The starting design is a helical minibinder of 85 residues, and it has no reliably predicted way of sitting on its target, an SCP2 domain-containing protein from Pseudomonas. All structures and binding changes described here are a computer model's predictions, not observations.

Target: MEIQISGQYGDPQADDIFWPMQKKLNDYFKKYIVGEYFKSITKIAIVFRVSGKIWDFKSQGVENLRYSKKTKTLTADLVFSQSQWLNADLNELSEMIAQGTLQCFELMIKKTEKLGELIQKESLLSDIEKTISEFMH

Starting design: MSNEVRNIVRRFKKHGDAENFVFEVQSARPEEFPVFKEAAVELWKEVFGSRDEEKIREIESLARRSREEGNEKALRKLYNILKAA

Predicted complex (target, then binder):
């Protein structure tokens, strides 16, 4: 299975602040999220966004959970408010990103379990936990 | 060129992450796709210094096919073009 953490912020300051953490988290997920957890889903994507910039995103939280049958990809937007990131230190950014990413997986696990797509739940949870642990460390 | 296109181009020039860019093209929402398509064209022009209309149409076709049809071959071609930058 493939995973991608990406970001489209529409704001050069957000781009600069998020990029190192976005890249770090993506590298750890690609290292640990390598199992076959789903019947047909082959890709998971989480797209970082900031509110109040390019698109009509809410102030913060998980939005637009969506599945593409053509690419077999499950995608969610993860939105951060200005107060969460603008003046945050590295630890605050890390915690914020980790918490939001876990919320995305909670919704993805719930949806895929309800649909019968999730076939290796405990393995997925273990691999997510390992990834977040390494990202936070 | 819109501010959105400018920001995407700036980010690519700063970080050079072709893998992230092609994934953003593939995962773009319908209202976002025109912006990523234009960004791919602008990056082509800047990298190769060319306004060859046939090449521009090819880049637009690669972006469209990699997203709308889930075409892994088109996605890899777009990646290789951008990685060569």
């Amino acid at each position: 299975m493939e995973i991608q953490i990406s970001g489209q912020y529409g704001d050069p300051q957000a781009d600069d602040i998020f990029w190192p953490m976005q890249k770090k988290l993506n590298d750890y997920f690609k290292k640990y999220i390598v199992g076959e957890y789903f019947k047909s889903i082959t890709k998971i994507a989480i797209v970082f966004r900031v509110s109040g910039k390019i698109w009509d995103f809410k102030s913060q939280g998980v939005e637009n959970l969506r599945y593409s049958k053509k690419t077999k990809t499950l995608t969610a937007d993860l939105v951060f408010s200005q107060s969460q990131w603008l003046n945050a230190d590295l630890n605050e950014l890390s915690e914020m990103i980790a918490q939001g990413t876990l919320q995305c997986f909670e919704l993805m696990i719930k949806k895929t379990e309800k649909l019968g797509e999730l076939i290796q739940k405990e393995s997925l949870l273990s691999d997510i936990e390992k990834t977040i642990s390494e990202f936070m460390h | 060129m819109s501010n959105e296109v400018r920001n995407i181009v700036r980010r690519f020039k700063k970080h050079g992450d072709a893998e992230n860019f092609v994934f953003e093209v593939q995962s773009a929402r319908p209202e976002e796709f025109p912006v990523f398509k234009e960004a791919a064209v602008e990056l082509w022009k800047e990298v190769f210094g060319s306004r060859d209309e046939e090449k521009i149409r090819e880049i637009e076709s690669l972006a469209r096919r990699s997203r709308e049809e889930g075409n892994e071959k088109a996605l890899r071609k777009l990646y290789n073009i951008l990685k060569a930058a």

Each round applies one or more swaps to the binder that is the running best, initially the starting design.

Problem 1. I8R and R11L move a positive charge along the binder's first helix, while E31S removes an acid from the third. None of the old residues has a dependable target partner. What happens?

Solution. Computed binding goes down, and the binder's placement remains uncertain. No contacts explain the drop, and no single swap can be blamed.

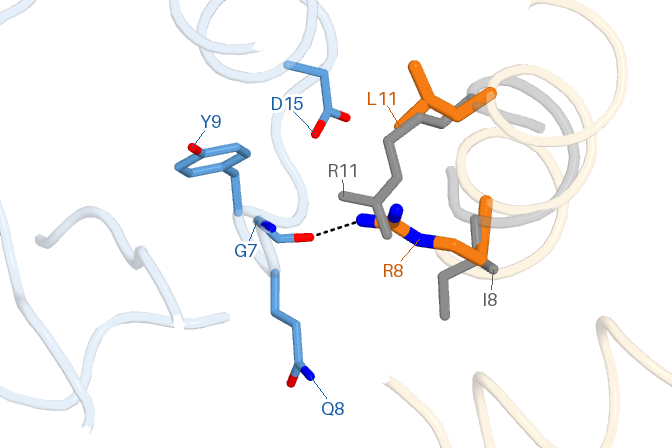
R11L and I8R, with old side chains in gray and new ones in orange, near target Gly7, Gln8, Tyr9 and Asp15 in blue. Here and below, any dashes link polar atoms that lie close in one sampled model; the text follows the consensus of the predictions, so the two can differ.

Problem 2. H15W puts a larger aromatic group in the first helix, where His15 has no assignable contacts. How does the design respond?

Solution. It is inferior by the score and still lacks a settled position. Extra ring surface here does not seem sufficient to anchor it.

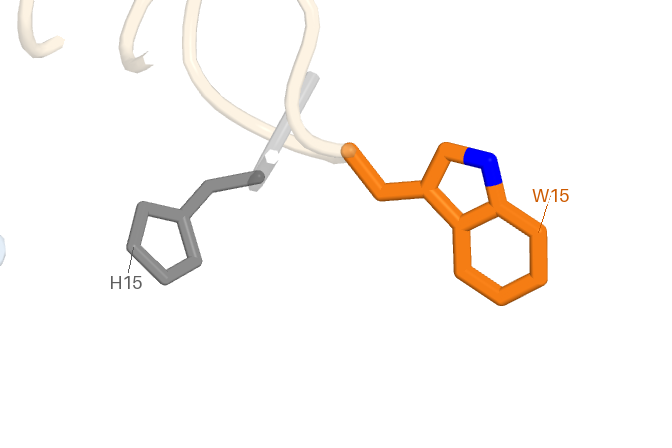
H15W, with the old binder overlaid on the new pose and no target residue close enough to draw.

Problem 3. F23L trades a ring for a branched chain in the second helix, E31M removes a charge in the third, and E68R reverses one in the fourth. The old residues' partners are unknown. Which way does the prediction move?

Solution. Computed binding falls. With no trustworthy arrangement of the two proteins, the cause stays open.

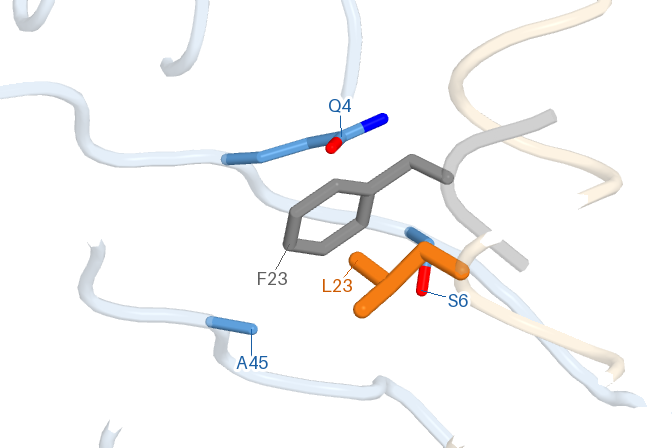
F23L beside target Gln4, Ser6 and Ala45.

Problem 4. H15R adds positive charge to the first helix, while E32D shortens an acid and F36L removes a ring in the third. No contacts are established at these sites. What follows?

Solution. The variant is inferior by the score. It remains unplaced, and the three effects cannot be separated.

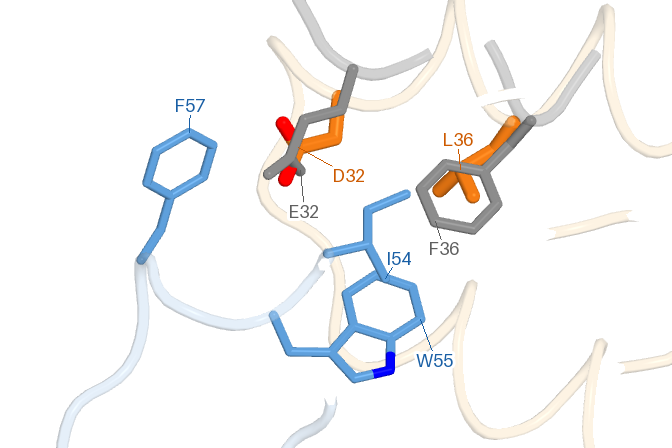
E32D and F36L near target Ile54, Trp55 and Phe57, with the old binder overlaid on the new pose.

Problem 5. N7R and H15V in the first helix join N20A in the second, replacing three polar residues whose partners are uncertain. How does this combination fare?

Solution. Computed binding drops, and no dependable interface emerges to show why.

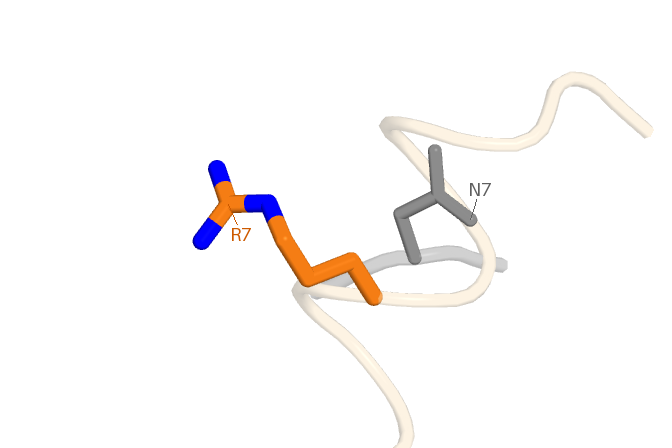
N7R, with the old binder superimposed on the new pose.

Problem 6. H15M offers a flexible, nonpolar chain in place of the first-helix histidine, still without a known partner. Does flexibility matter?

Solution. By the score, methionine is inferior to histidine. The binder's position stays unresolved, so contacts offer no explanation.

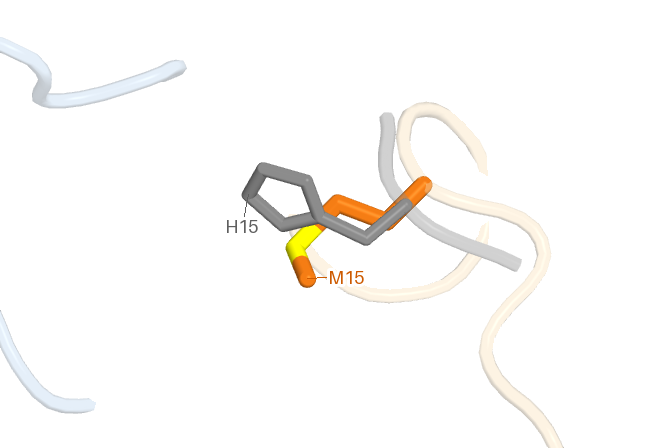
H15M, shown by overlaying the old binder on the new pose.

Problem 7. H15F and E68L make the first and fourth helices more hydrophobic, and R29Q neutralizes a loop residue. What the originals touch is undetermined. What is the net effect?

Solution. Computed binding goes down, again without a credible placement. Added hydrophobic surface generally needs a matching patch, and none is evident here.

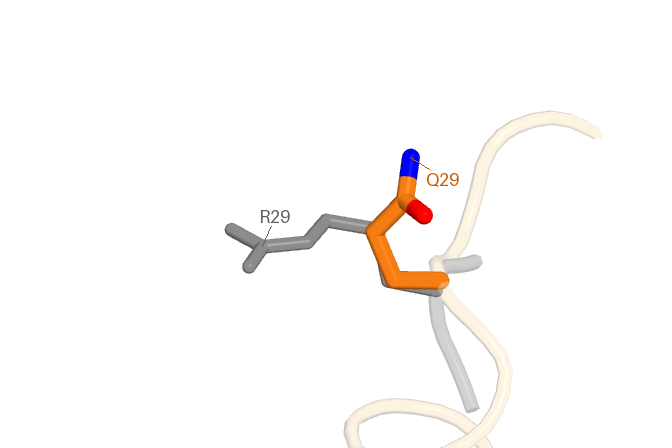
R29Q, with the old binder aligned to the new pose.

Problem 8. R10I replaces a charged first-helix residue of unknown contacts with a branched hydrocarbon. How does it compare?

Solution. It is inferior by the score and finds no clear seat. Isoleucine favors helices less than arginine does, which might contribute.

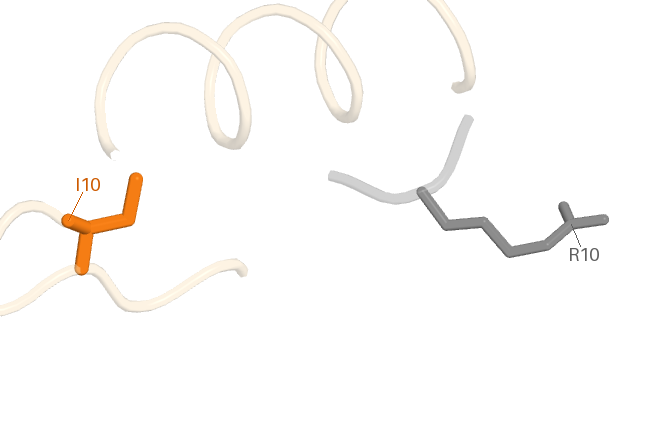
R10I, with the old binder overlaid on the new pose.

Problem 9. I8N makes a first-helix site polar, while D17L in a loop and E32I in the third helix replace acids with hydrocarbons. None has a defined partner beforehand. What results?

Solution. Computed binding declines. The complex remains too uncertain to tie this to any one swap.

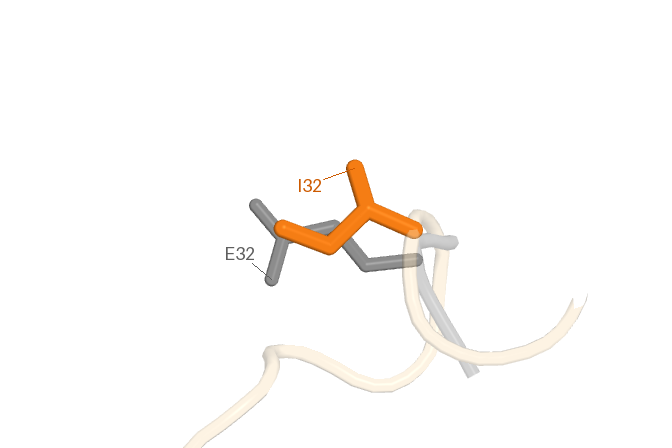
E32I, with the old binder superimposed on the new pose.

Problem 10. H15V now comes alone, shrinking the first-helix histidine whose contacts are undefined. What does it do without its companions from round 5?

Solution. Valine is inferior by the score, and the binder stays unplaced. Every His15 replacement tried has lost ground, suggesting a preference for histidine that no contact so far explains.

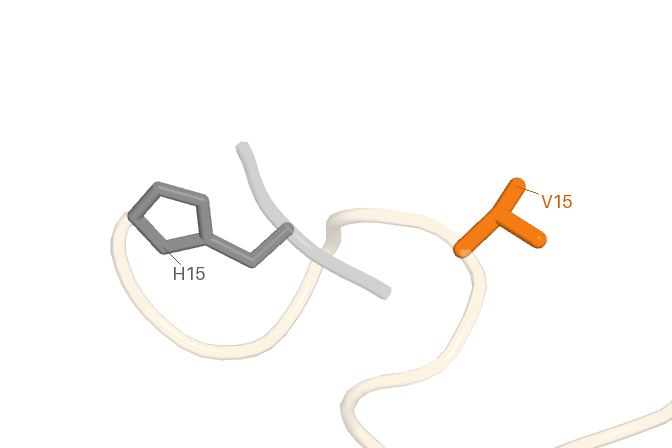
H15V, with the old binder aligned to the new pose.

Problem 11. E24K reverses a charge in the second helix, where Glu24 has no established partner. Does the sign matter?

Solution. Computed binding goes down, with no reliable geometry to interpret. The starting design is still the running best.

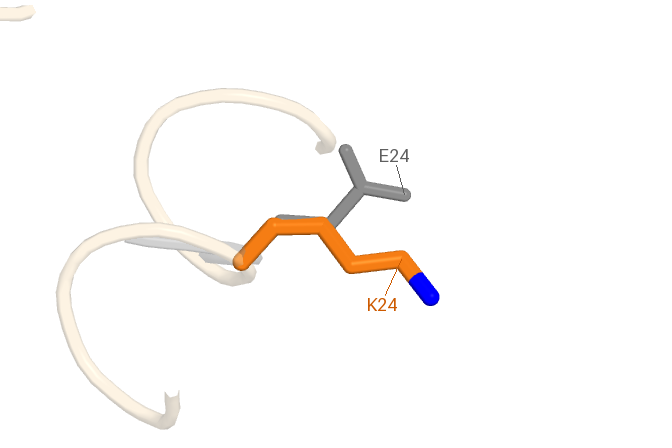
E24K, with the old binder overlaid on the new pose.

Problem 12. S27V replaces a small hydroxyl-bearing residue late in the second helix with a nonpolar one. Ser27 has no assignable contacts. What changes?

Solution. The modelled interface improves, and the binder now takes a definite position. The backbone of Val27 hydrogen-bonds to target Arg66. Serine has the same backbone atoms, so the benefit is probably indirect, perhaps because valine is easier to bury against the target's strands. S27V is carried forward.

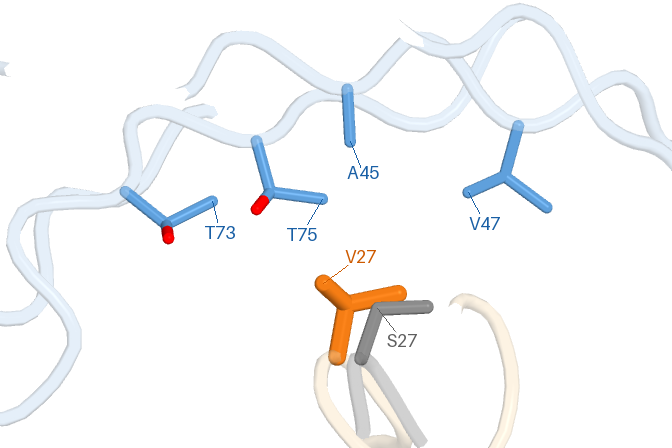
S27V near target Ala45, Val47, Thr73 and Thr75.

Problem 13. E32P alters the third helix, where Glu32 forms a salt bridge with target Arg49 and rests against target Trp55. What does proline do here?

Solution. Computed binding goes down sharply, and the binder loses its defined position. Proline cannot pair with arginine's charge and lacks a backbone amide hydrogen, so it may both remove an anchor and disturb the helix. Glu32 stays.

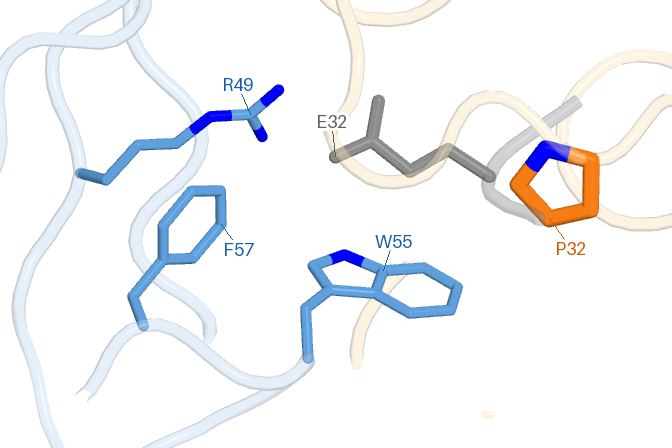
E32P near target Arg49, Trp55 and Phe57, with the variant overlaid on the earlier design's pose.

Problem 14. R29D reverses the charge of the binder's loop residue Arg29, which lies against target Phe57 and close to the likewise positive target Arg49. How does an acid fare?

Solution. The modelled interface deteriorates greatly, and the placement becomes unreliable. Arginine's long chain and flat end group may gain more from the aromatic ring than the nearby charge costs. Short aspartate would struggle to reproduce that contact.

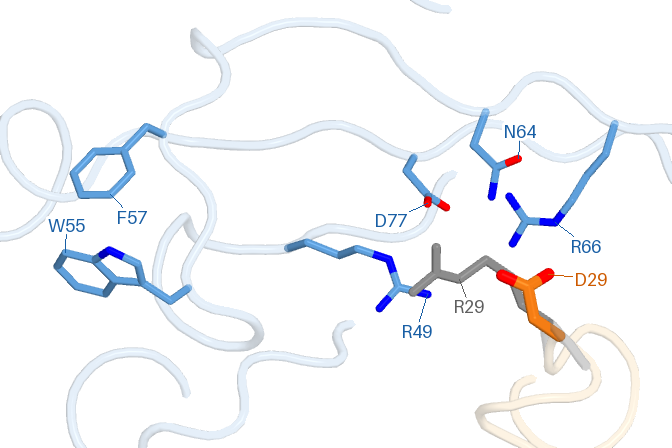
R29D among target residues including Arg49, Phe57, Arg66 and Asp77.

Problem 15. R29Q, by itself, puts a neutral amide at that same loop site, where arginine touches target Phe57 and approaches target Arg49. What does neutrality bring?

Solution. The variant is inferior by the score, though less severely than with aspartate. Gln29 leans on target Arg66 instead of Phe57. Binder Asn20 gains a hydrogen bond to target Gln4, and the backbone of binder Glu68 gains one to target Lys70. These apparently do not repay the loss of arginine's reach and charge, so Arg29 stays.

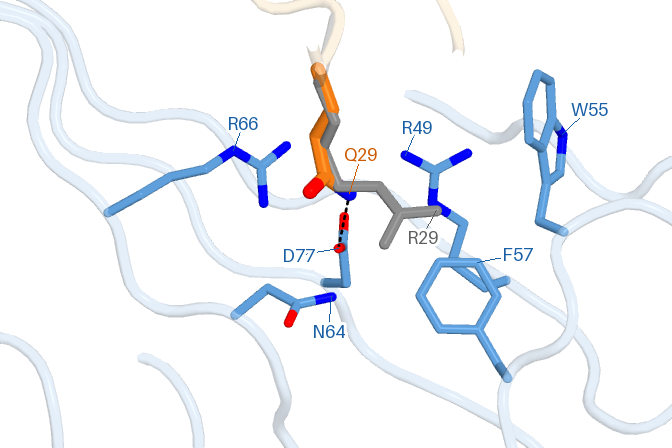
R29Q among target residues including Arg49, Phe57, Arg66 and Asp77.

Problem 16. F21L trims a hydrophobic residue in the second helix. Phe21 makes no consistent contact with the target. What effect, if any, follows?

Solution. Computed binding goes up greatly, although Leu21 has no consistent target contact either. The changes lie elsewhere: binder Ile8 now meets target Gln8, while binder Arg11 hydrogen-bonds to that glutamine and lies against target Trp19. Binder Glu24 leaves target Gln8, and binder Arg29 no longer has its charge beside target Arg49.

The smaller side chain plausibly lets the helices settle differently, bringing the first helix against the target. F21L joins S27V in the running best.

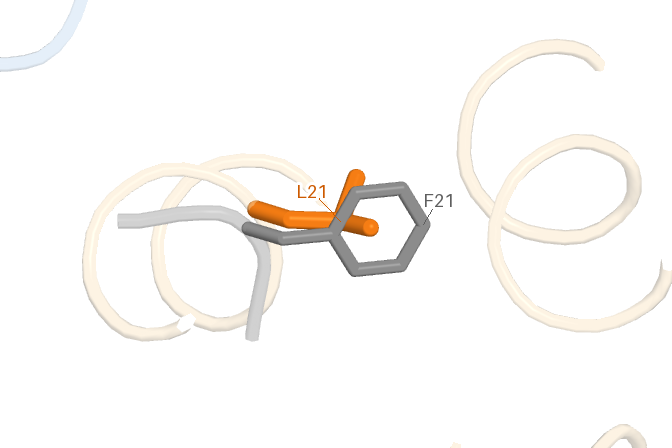
F21L, with no target residue close enough to draw.

Problem 17. R11H and F12V in the first helix accompany E24S in the second. Arg11 hydrogen-bonds to the target's Gly7 backbone and Gln8, touches its Asp15 and Trp19, and forms a salt bridge with that aspartate. Phe12 has no lasting target contact. Glu24 touches target Ser6, hydrogen-bonds to the Gly7 backbone and pairs with the charge of target Arg49. How do three smaller side chains fare?

Solution. The modelled interface improves, and all three swaps are kept. His11 still rests against target Asp15 and Trp19, without arginine's polar bonds. Val12 just grazes target Gln8, and Ser24 brushes target Gly7 and Gln8.

Elsewhere, binder Ile8, Leu21 and Phe23 gain contact with target Gly10, Gln8 and Ser6, respectively. Binder Lys14 loses its salt bridge to target Asp16, and binder Glu19 loses both its contact with target Gln4 and its salt bridge to target Lys30. Smaller residues may allow a closer fit around the target's Gln8 loop that outweighs the lost bonds, but no swap can be credited individually.

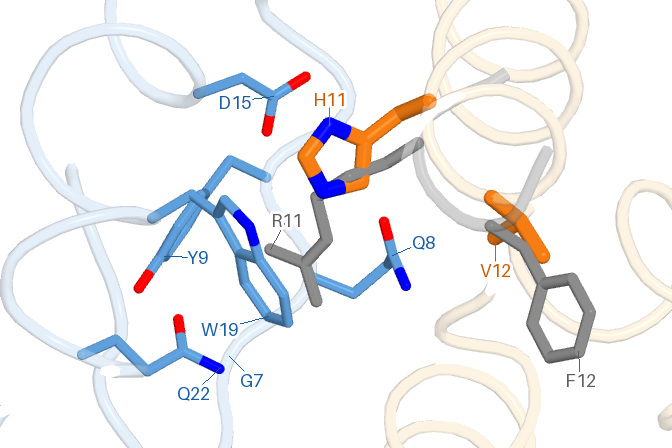
R11H and F12V near target Gly7, Gln8, Tyr9, Asp15, Trp19 and Gln22.

The overall best carries R11H, F12V, F21L, E24S and S27V. It is far superior to the start by the score, and its interface is confidently predicted.

Final design: MSNEVRNIVRHVKKHGDAENLVFSVQVARPEEFPVFKEAAVELWKEVFGSRDEEKIREIESLARRSREEGNEKALRKLYNILKAA

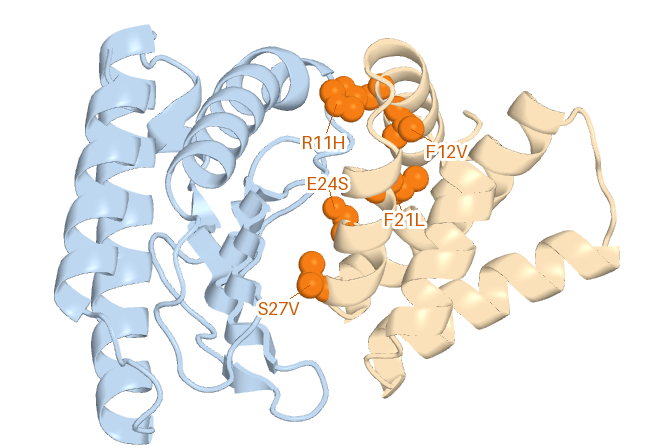
The final complex, with the target in pale blue, the binder in pale orange and side chains that differ from the start as orange spheres.

The predictions favor nonpolar side chains against this target's strands: binder Phe23 covers target Gln4, Ser6 and Ala45, while binder Val27 meets target Val47 and now hydrogen-bonds through its backbone to target Arg49. Beside them, they favor long charged residues. Binder Glu32 pairs with target Arg49 and lies against its neighbors Trp55 and Phe57. Binder Arg29 also touches Phe57 and, although again near Arg49, forms salt bridges with target Glu63 and Asp77 in the final model.

Around the target's Gln8 loop, the preference appears to be for close fit, with Ile8 and Leu21 on the binder, plus His11, Val12 and Ser24 as a set. Binder Asn7 and Asn20 hydrogen-bond to that loop's backbone, and binder His11, His15 and Asp17 gather on target Trp19.

The predictions argue against proline at binder position 32, aspartate or glutamine at 29, and phenylalanine at 21. Replacing His15, or introducing R10I or E24K, is also disfavored, though these are tested only in the unplaced starting design.